Target, a DinB-like domain-containing protein: MLDIVNEIRKAFNGDAWHGNHVMQTLNNVQPENAFKHFSQNAHSIAEIALHLTSWTEEVSSRLSGNLAVEPEMGDWPAVSEKSPQAWEKIIFNFKIANEELIRLCENIKPNQWNDATKDERNDLGTGVTNAELLNGLIQHHAYHSGQIAILSKF

Starting nanobody binder, numbered sequentially along its chain: QWQLVESGGGLVQAGGSLRLSCTASGFTFSSYDLGWYRQTAGNEREWVAWIGILGSTIYADSVKGRFTISRDNAKNTVYLQMNSLKPEDTAVYYCAAMRWNKDTNEWEDYWGQGTPVTVSS

Co-folded model of the target and the binder:
């Protein structure tokens, strides 16, 4: 049986199967590169990091039994301040969001992982299971970590 | 009219302990992340510890195992318990409260005035 709480921990700051965990990738970013848009159609590293935090917090809300909605921070939060201190805040808030998510997950009983989340976008008012939701976030972390790793080389 | 007021600083010998407190008013304390920063003369502030809305904590490597951050939402107070103090912990300690404001796309942050801590050898 896959330990899904351990899998999000691996993706966040553990020994990820694909190599670098998200925190390592973020910590390798030079602050002066975090806010650059390297093409017209690409988000900056900072925008991707805020997007990760935003969805981590929404997943936490859904795992707490709340209705599935757009994240409180928004899907793609904009960046107004572009300083090393702002980059430091973005990283720290990502860390906090993931630590709080993991704390919530550790309190989910084994038999609750197959329970459906609340989602009024269908007739039954139900979404994916808690396990499927967290697995989706694990994939989301890995997906965007790869984008950040590539962008950080320019 | 928000306010963050630090207390508990002072002079202590190396190896000793201090407990810093920071009491908030004028904003919804329970909806903010809280942190402690410190600053030595001629340097930028460095973060020390953070505590999230749900109580998760992060520490700077230099203080892990020696410092503990905690919060009491009923008292609008965040604490920093500092044990096994070293001379290099000498600094002015600031508390901070921080939350993302989706309407302005900025971090709302509030800062205290600071409380000095001196660790003598």
């Amino acid at each position: 049986m896959l330990d899904i709480v351990n899998e999000i921990r691996k993706a966040f700051n553990g020994d990820a199967w694909h190599g670098n965990h998200v925190m390592q990738t973020l910590n390798n970013v030079q602050p002066e590169n975090a806010f650059k848009h390297f093409s017209q159609n690409a988000h900056s590293i900072a925008e991707i990091a805020l997007h990760l935090t935003s969805w981590t917090e929404e997943v936490s809300s859904r795992l707490s039994g709340n209705l599935a909605v757009e994240p409180e921070m928004g899907d793609w939060p904009a960046v107004s301040e572009k300083s090393p201190q702002a980059w430091e805040k973005i990283i720290f808030n990502f860390k906090i969001a993931n630590e709080e998510l993991i704390r919530l997950c550790e309190n989910i009983k084994p038999n609750q992982w197959n329970d459906a989340t609340k989602d009024e976008r269908n007739d039954l008012g139900t979404g994916v299971t808690n396990a499927e939701l967290l697995n989706g976030l694990i994939q989301h972390h890995a997906y965007h970590s790869g984008q950040i790793a590539i962008l950080s080389k320019f | 009219q928000w306010q963050l007021v630090e207390s508990g600083g002072g002079l202590v010998q190396a190896g000793g302990s201090l407990r810093l407190s920071c009491t908030a008013s004028g904003f919804t304390f329970s909806s903010y992340d809280l942190g402690w920063y410190r600053q030595t003369a001629g340097n930028e502030r460095e973060w020390v510890a953070w505590i999230g809305i749900l109580g998760s904590t992060i520490y700077a490597d230099s203080v892990k195992g020696r410092f503990t951050i905690s919060r009491d939402n009923a008292k609008n107070t965040v604490y920093l318990q500092m044990n096994s103090l070293k001379p290099e912990d000498t600094a002015v300690y600031y508390c901070a409260a921080m939350r993302w404001n989706k309407d302005t796309n900025e971090w709302e942050d509030y800062w205290g005035q600071g409380t000095p801590v001196t660790v003598s050898s």

All structures and binding outcomes here are computed predictions rather than measurements.

## Mutant 1

Problem: Tell me what the binder substitution p.Ser56Ala does to predicted affinity for the target.

Solution: It raises predicted affinity, and this mutant becomes the baseline, the design that further substitutions build on and are compared with. In CDR2, Ser56 hydrogen-bonds to the backbone of target Glu99 and Glu100. Alanine lacks the hydroxyl but still rests against both residues and bonds to Glu100 through its own backbone, so a small side chain appears sufficient.

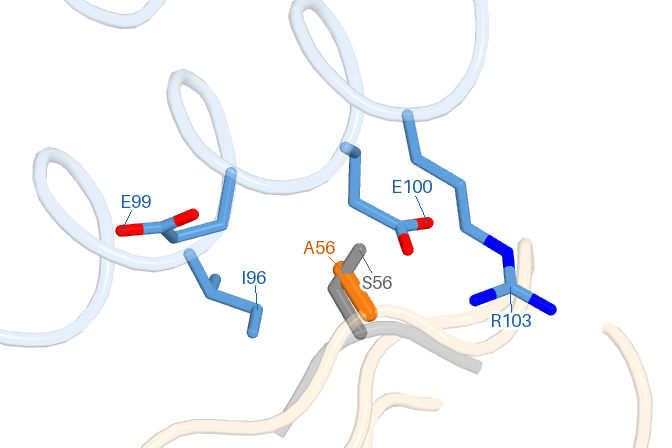
Binder p.Ser56Ala near target Glu99 and Glu100, with the old side chain gray, the new one orange and target residues blue. Throughout, dashed lines are the polar contacts of just the one model drawn; only those that persist from model to model count as bonds in the text.

## Mutant 2

Problem: Does p.Trp107Glu give this binder better predicted affinity than the baseline has?

Solution: No, far poorer predicted affinity, so tryptophan stays. In CDR3, Trp107 lies against Lys89 and Asn93 on a target helix. The mutant cannot be placed reliably on the target, plausibly because a smaller, charged side chain cannot replace that broad ring.

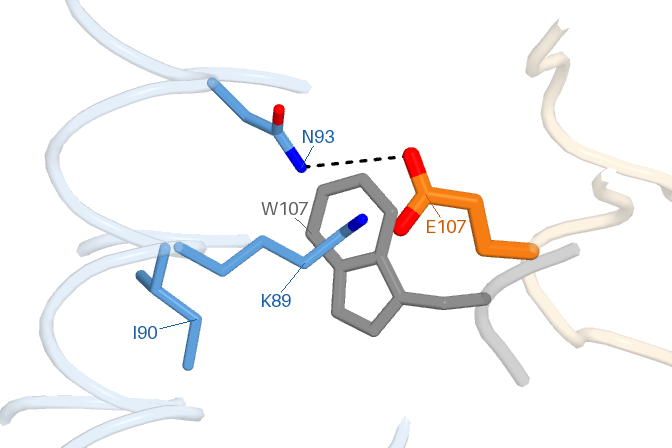
Binder p.Trp107Glu with target Lys89, Ile90 and Asn93.

## Mutant 3

Problem: Is modelled binding better after p.Thr57Ser, or not?

Solution: Better, yes, in the model, and Ser57 joins the baseline. This CDR2 residue only grazes target Ile96 before and after, but neighboring binder Ile58 gains contact with target Phe92. Removing threonine's methyl branch may let the segment settle against this hydrophobic patch.

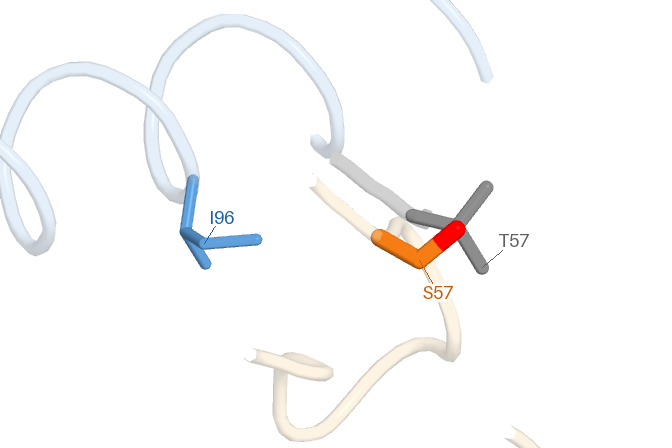
Binder p.Thr57Ser beside target Ile96.

## Mutant 4

Problem: Should I expect p.Trp107Tyr to leave binding intact, or change it?

Solution: Expect it to stay about intact; the baseline keeps tryptophan. Tyrosine preserves the contacts with target Lys89 and Asn93 and adds Leu50 and Ile90, while binder Glu106 approaches the like-charged target Glu81. Another aromatic ring seems able to do tryptophan's job.

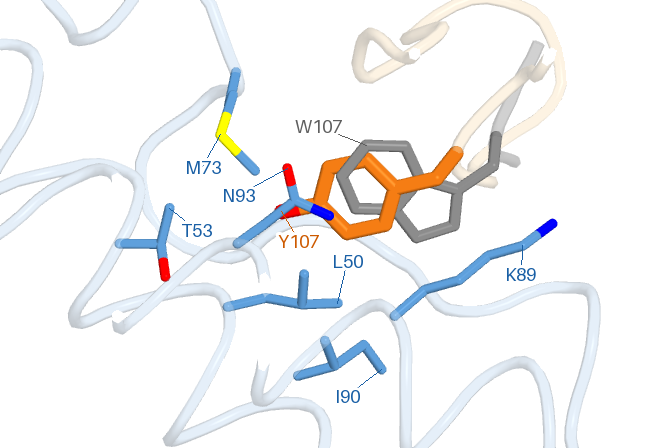
Binder p.Trp107Tyr among target Leu50, Lys89, Ile90 and Asn93.

## Mutant 5

Problem: Tell me what p.Trp107Met does to computed affinity.

Solution: It lowers computed affinity sharply and is dropped. Methionine still touches target Lys89 and Asn93, although binder Ile58 loses target Phe92. Taken with glutamate and tyrosine, this suggests that position 107 needs a flat aromatic surface, which a flexible hydrophobic chain cannot supply.

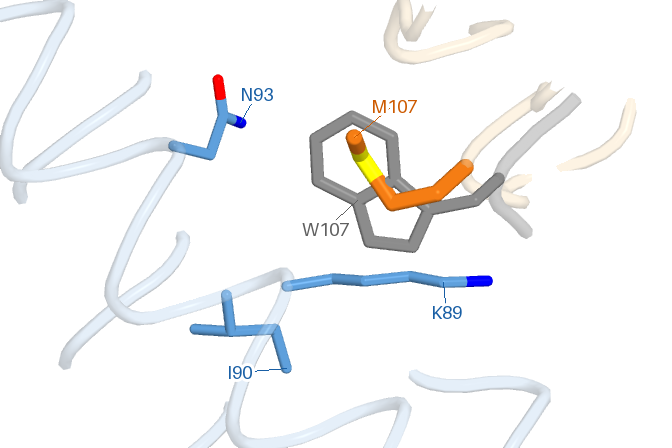
Binder p.Trp107Met with target Lys89, Ile90 and Asn93.

## Mutant 6

Problem: Does p.Asp109Tyr give better predicted affinity than the baseline has?

Solution: No, predicted affinity is much poorer, and Asp109 remains. This CDR3 aspartate forms a salt bridge with target Lys89, whereas tyrosine touches the lysine without pairing its charge. Binder Trp107 also trades target Lys89 for Leu50, and binder Gly55 loses its hydrogen bond to target Arg103. The charge pair probably helps position the binder.

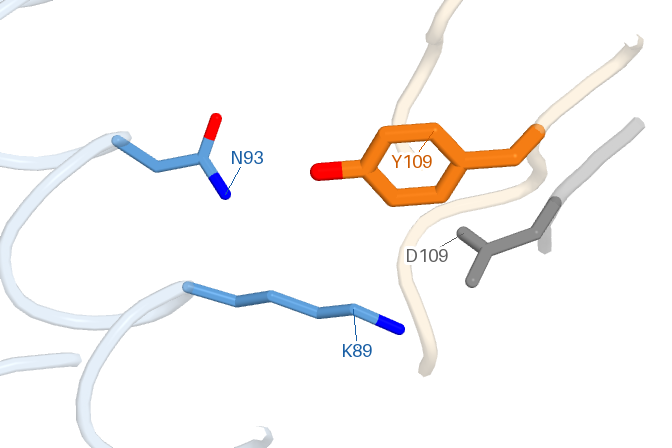
Binder p.Asp109Tyr near target Lys89 and Asn93.

## Mutant 7

Problem: Is modelled binding better after p.Asn105Asp, or not?

Solution: It is not. Modelled binding is worse, and the baseline stands. In CDR3, Asn105 touches Ala78 on a target loop and hydrogen-bonds through its backbone to target Ser80. Aspartate has nearly the same shape but holds no lasting contact, perhaps because its charge is unwelcome on a loop that carries target Glu81.

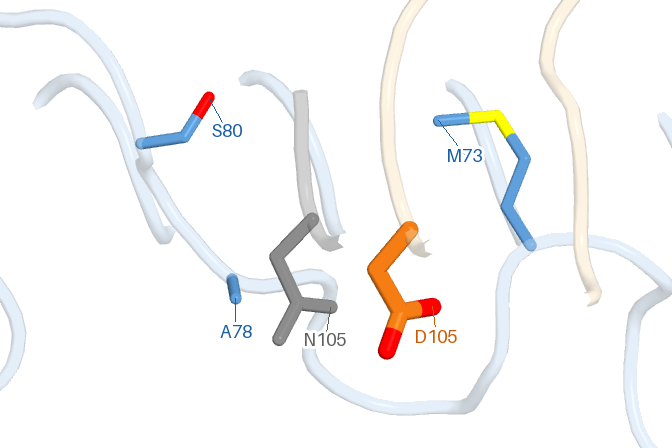
Binder p.Asn105Asp with target Met73, Ala78 and Ser80.

## Mutant 8

Problem: Should I expect p.Ala56Ser to leave binding intact, or change it?

Solution: Expect a change for the worse, so alanine stays. Both residues sit against target Glu99 and Glu100, and serine adds a hydrogen bond to the Glu99 backbone. In this setting, the bond may not repay the cost of taking the hydroxyl out of water.

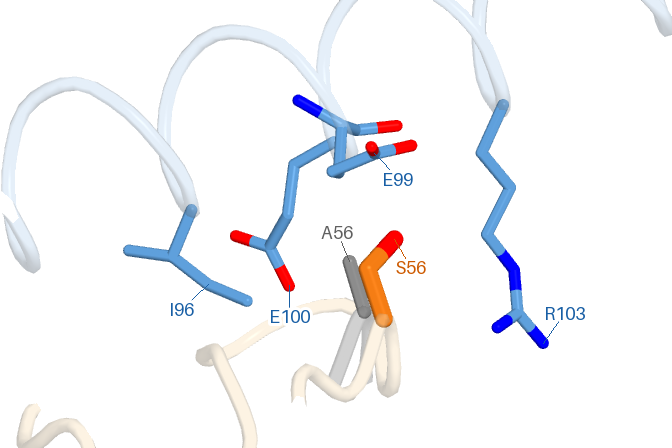
Binder p.Ala56Ser near target Glu99 and Glu100.

## Mutant 9

Problem: Tell me what p.Asn105Gly does to predicted affinity.

Solution: It raises predicted affinity, and Gly105 joins Ala56 and Ser57 in the baseline. Glycine gives up contact with target Ala78, keeps the bonds to Ser80 and adds a backbone-to-backbone hydrogen bond with Glu81. Binder Trp100 shifts from target Met73 and Pro77 to Val79 and Ile90, and bonds to the Ala78 backbone. Glycine's flexibility probably lets the two loops pair more closely.

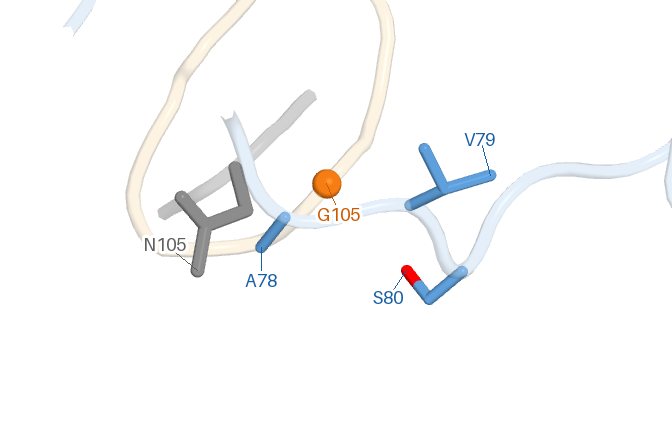
Binder p.Asn105Gly alongside target Ala78, Val79 and Ser80.

## Mutant 10

Problem: Does p.Thr104Leu give this binder better computed affinity than the baseline has?

Solution: No, computed affinity is about equal, and threonine is retained. Either CDR3 residue hydrogen-bonds to target Ser80 through its backbone, which likely explains why the side chain matters little.

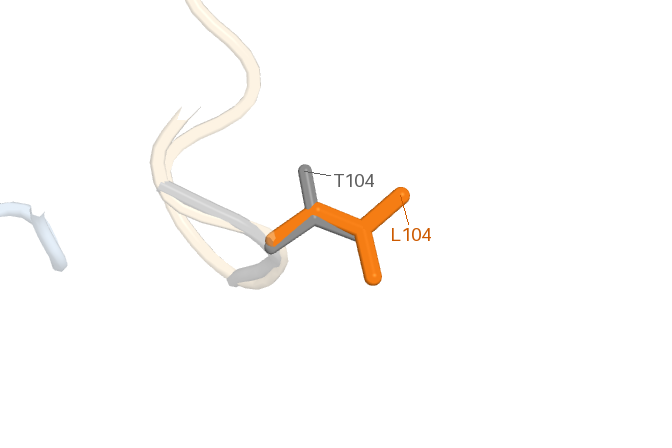
Binder p.Thr104Leu, with no target residue near enough to draw.

## Mutant 11

Problem: Is predicted binding better after p.Ala56Leu, or not?

Solution: It is predicted to be far worse, so alanine stays. Ala56 fits against target Glu99 and Glu100, but the leucine mutant yields no trustworthy bound arrangement. Since alanine and serine both fit, leucine is probably too bulky this close to the helix.

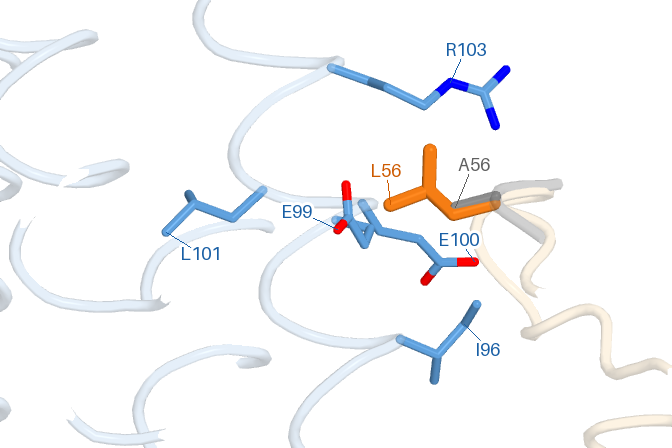
Binder p.Ala56Leu laid onto the baseline's pose, near target Glu99, Glu100 and Arg103.

## Mutant 12

Problem: Should I expect p.Met98Asp to leave binding intact, or change it?

Solution: Expect a large change for the worse; methionine stays. In CDR3, Met98 only brushes target Lys89, yet aspartate leaves the binder's placement uncertain. So light a contact does not explain the loss, though methionine may support the shape of its own loop.

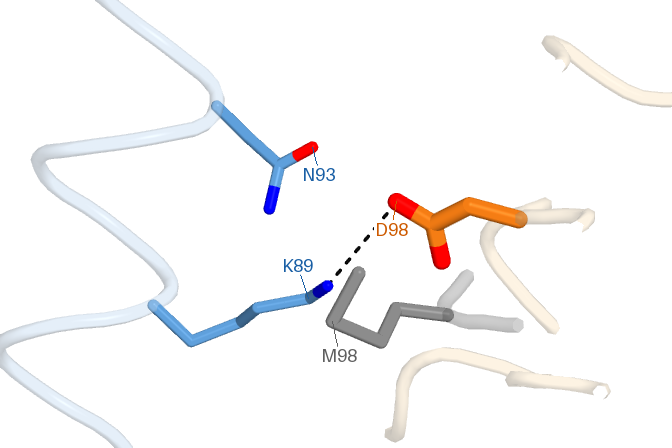
Binder p.Met98Asp near target Lys89 and Asn93.

## Mutant 13

Problem: Tell me what p.Ala56Ser does to predicted affinity now that the baseline carries Gly105.

Solution: It leaves predicted affinity about unchanged, and alanine is kept. Serine retains the contacts with target Glu99 and Glu100, adding a backbone hydrogen bond to Glu100 and a side-chain one to Arg103. This different partner may compensate the hydroxyl better than the Glu99 backbone does in mutant 8.

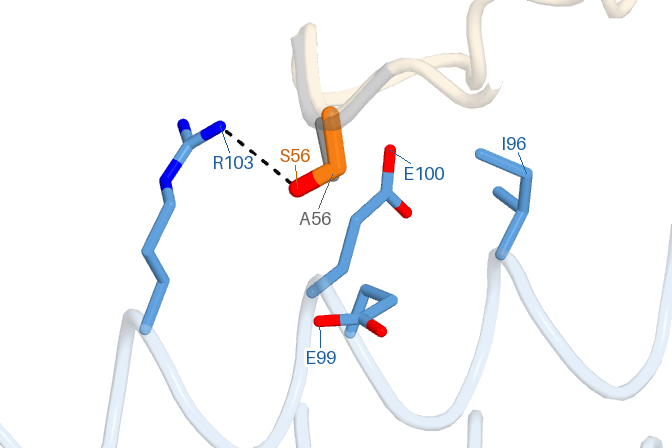
Binder p.Ala56Ser with target Glu99, Glu100 and Arg103.

## Mutant 14

Problem: Does p.Gly52Glu give better modelled affinity than the baseline has?

Solution: No, far poorer modelled affinity, and glycine remains. In CDR2, Gly52 lightly touches target Ile96 and Glu100. No dependable complex emerges with glutamate, which may crowd the helix and repel target Glu100.

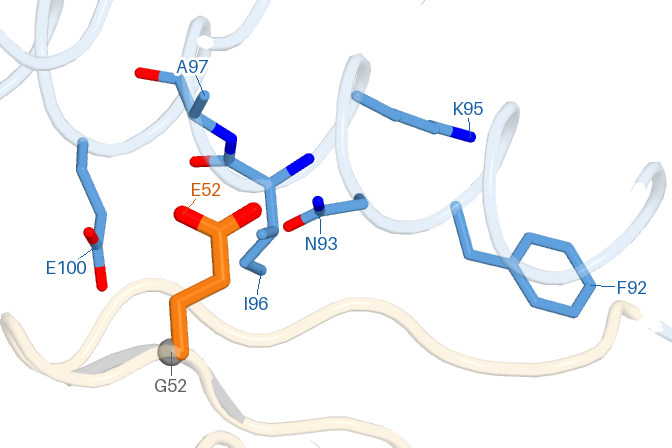
Binder p.Gly52Glu laid onto the baseline's pose, near target Ile96, Ala97 and Glu100.

## Mutant 15

Problem: Is computed binding better after p.Glu106Pro, or not?

Solution: It is not. Computed binding is much worse, and the baseline holds. In CDR3, Glu106 lies against target Glu81, whereas proline merely skims target Ala78. Binder Trp100 loses its bond to that alanine, and binder Trp50 and Gly55 lose target Ile96 and Arg103, respectively. Proline's rigid backbone may distort the loop and shift the whole binder.

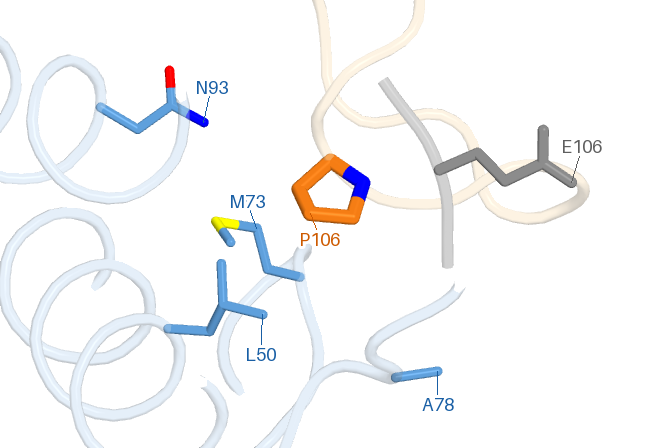
Binder p.Glu106Pro, with the old binder laid onto the new pose, near target Met73 and Ala78.

## Mutant 16

Problem: Should I expect p.Leu54Ala to leave binding intact, or change it?

Solution: Expect it to remain about intact; the baseline keeps leucine. Both residues at this CDR2 position touch target Glu100 and hydrogen-bond to it through their backbone, so leucine's extra bulk appears dispensable.

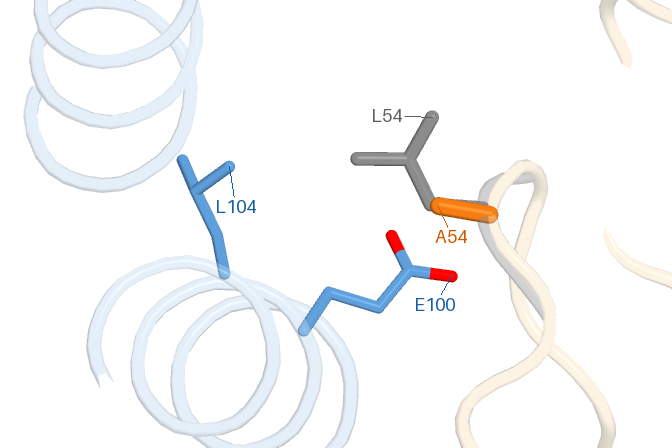
Binder p.Leu54Ala near target Glu100 and Leu104.

## Mutant 17

Problem: Tell me what p.Trp50Glu does to predicted affinity.

Solution: It lowers predicted affinity greatly and is not kept. In CDR2, Trp50 spans target Lys89, Phe92, Asn93 and Ile96, while glutamate scarcely reaches the last three. Contacts also rearrange elsewhere, with binder Trp100 losing target Leu50 and Ala78. A carboxylate is probably a poor cover for this partly hydrophobic helix face.

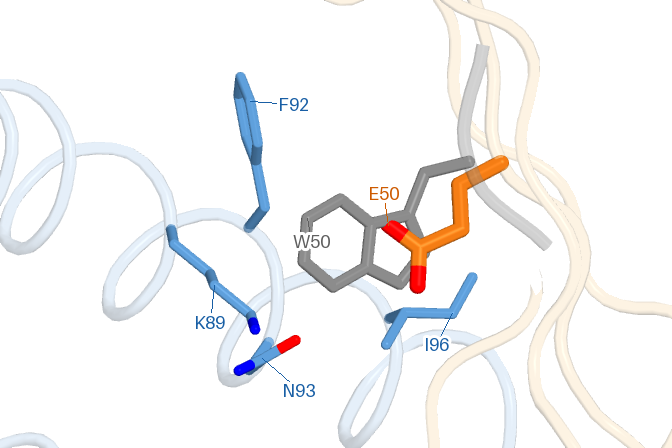
Binder p.Trp50Glu with target Lys89, Phe92, Asn93 and Ile96.

## What the target favors

The best design is mutant 9, p.Ser56Ala + p.Thr57Ser + p.Asn105Gly. It is predicted to bind far better than the starting nanobody, and its interface is modelled with confidence.

Final sequence: QWQLVESGGGLVQAGGSLRLSCTASGFTFSSYDLGWYRQTAGNEREWVAWIGILGASIYADSVKGRFTISRDNAKNTVYLQMNSLKPEDTAVYYCAAMRWNKDTGEWEDYWGQGTPVTVSS

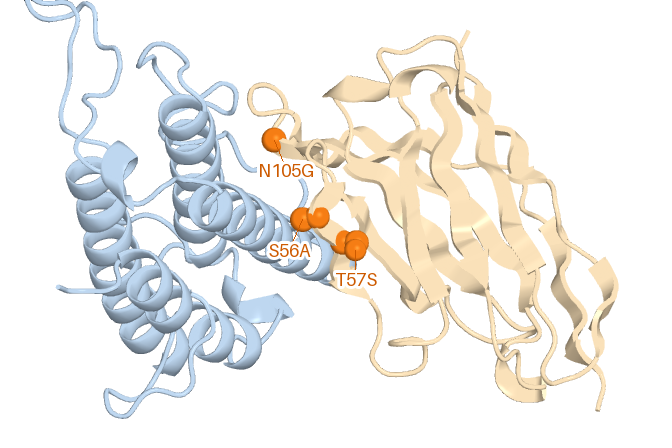
The whole final complex, with the target pale blue, the binder pale orange and side chains that differ from the start as orange spheres.

Along the target helix from Lys89 to Ile96, the predictions favor aromatic rings and a charge pair: tryptophan at binder position 50, tryptophan or tyrosine at 107, and aspartate at 109 opposite target Lys89. Binder Trp47 and Ile58 also cover target Phe92, though neither is varied here.

Near target Glu100 and Arg103, the predictions favor a close approach by the CDR2 backbone, with glycine at binder position 52, alanine at 56 and serine at 57. Serine at 56 matches alanine only in the design carrying Gly105.

At the target loop from Ala78 to Glu81, they favor backbone pairing with CDR3, helped by glycine at binder position 105 and accompanied by contacts from binder Trp100 and Lys102. Binder positions 54 and 104, which hydrogen-bond through their backbones, tolerate alanine and leucine, respectively.

The predictions argue against acidic replacements at binder positions 50, 52, 98, 105 and 107, as well as bulk at 56, proline at 106, methionine at 107 and loss of the salt bridge at 109.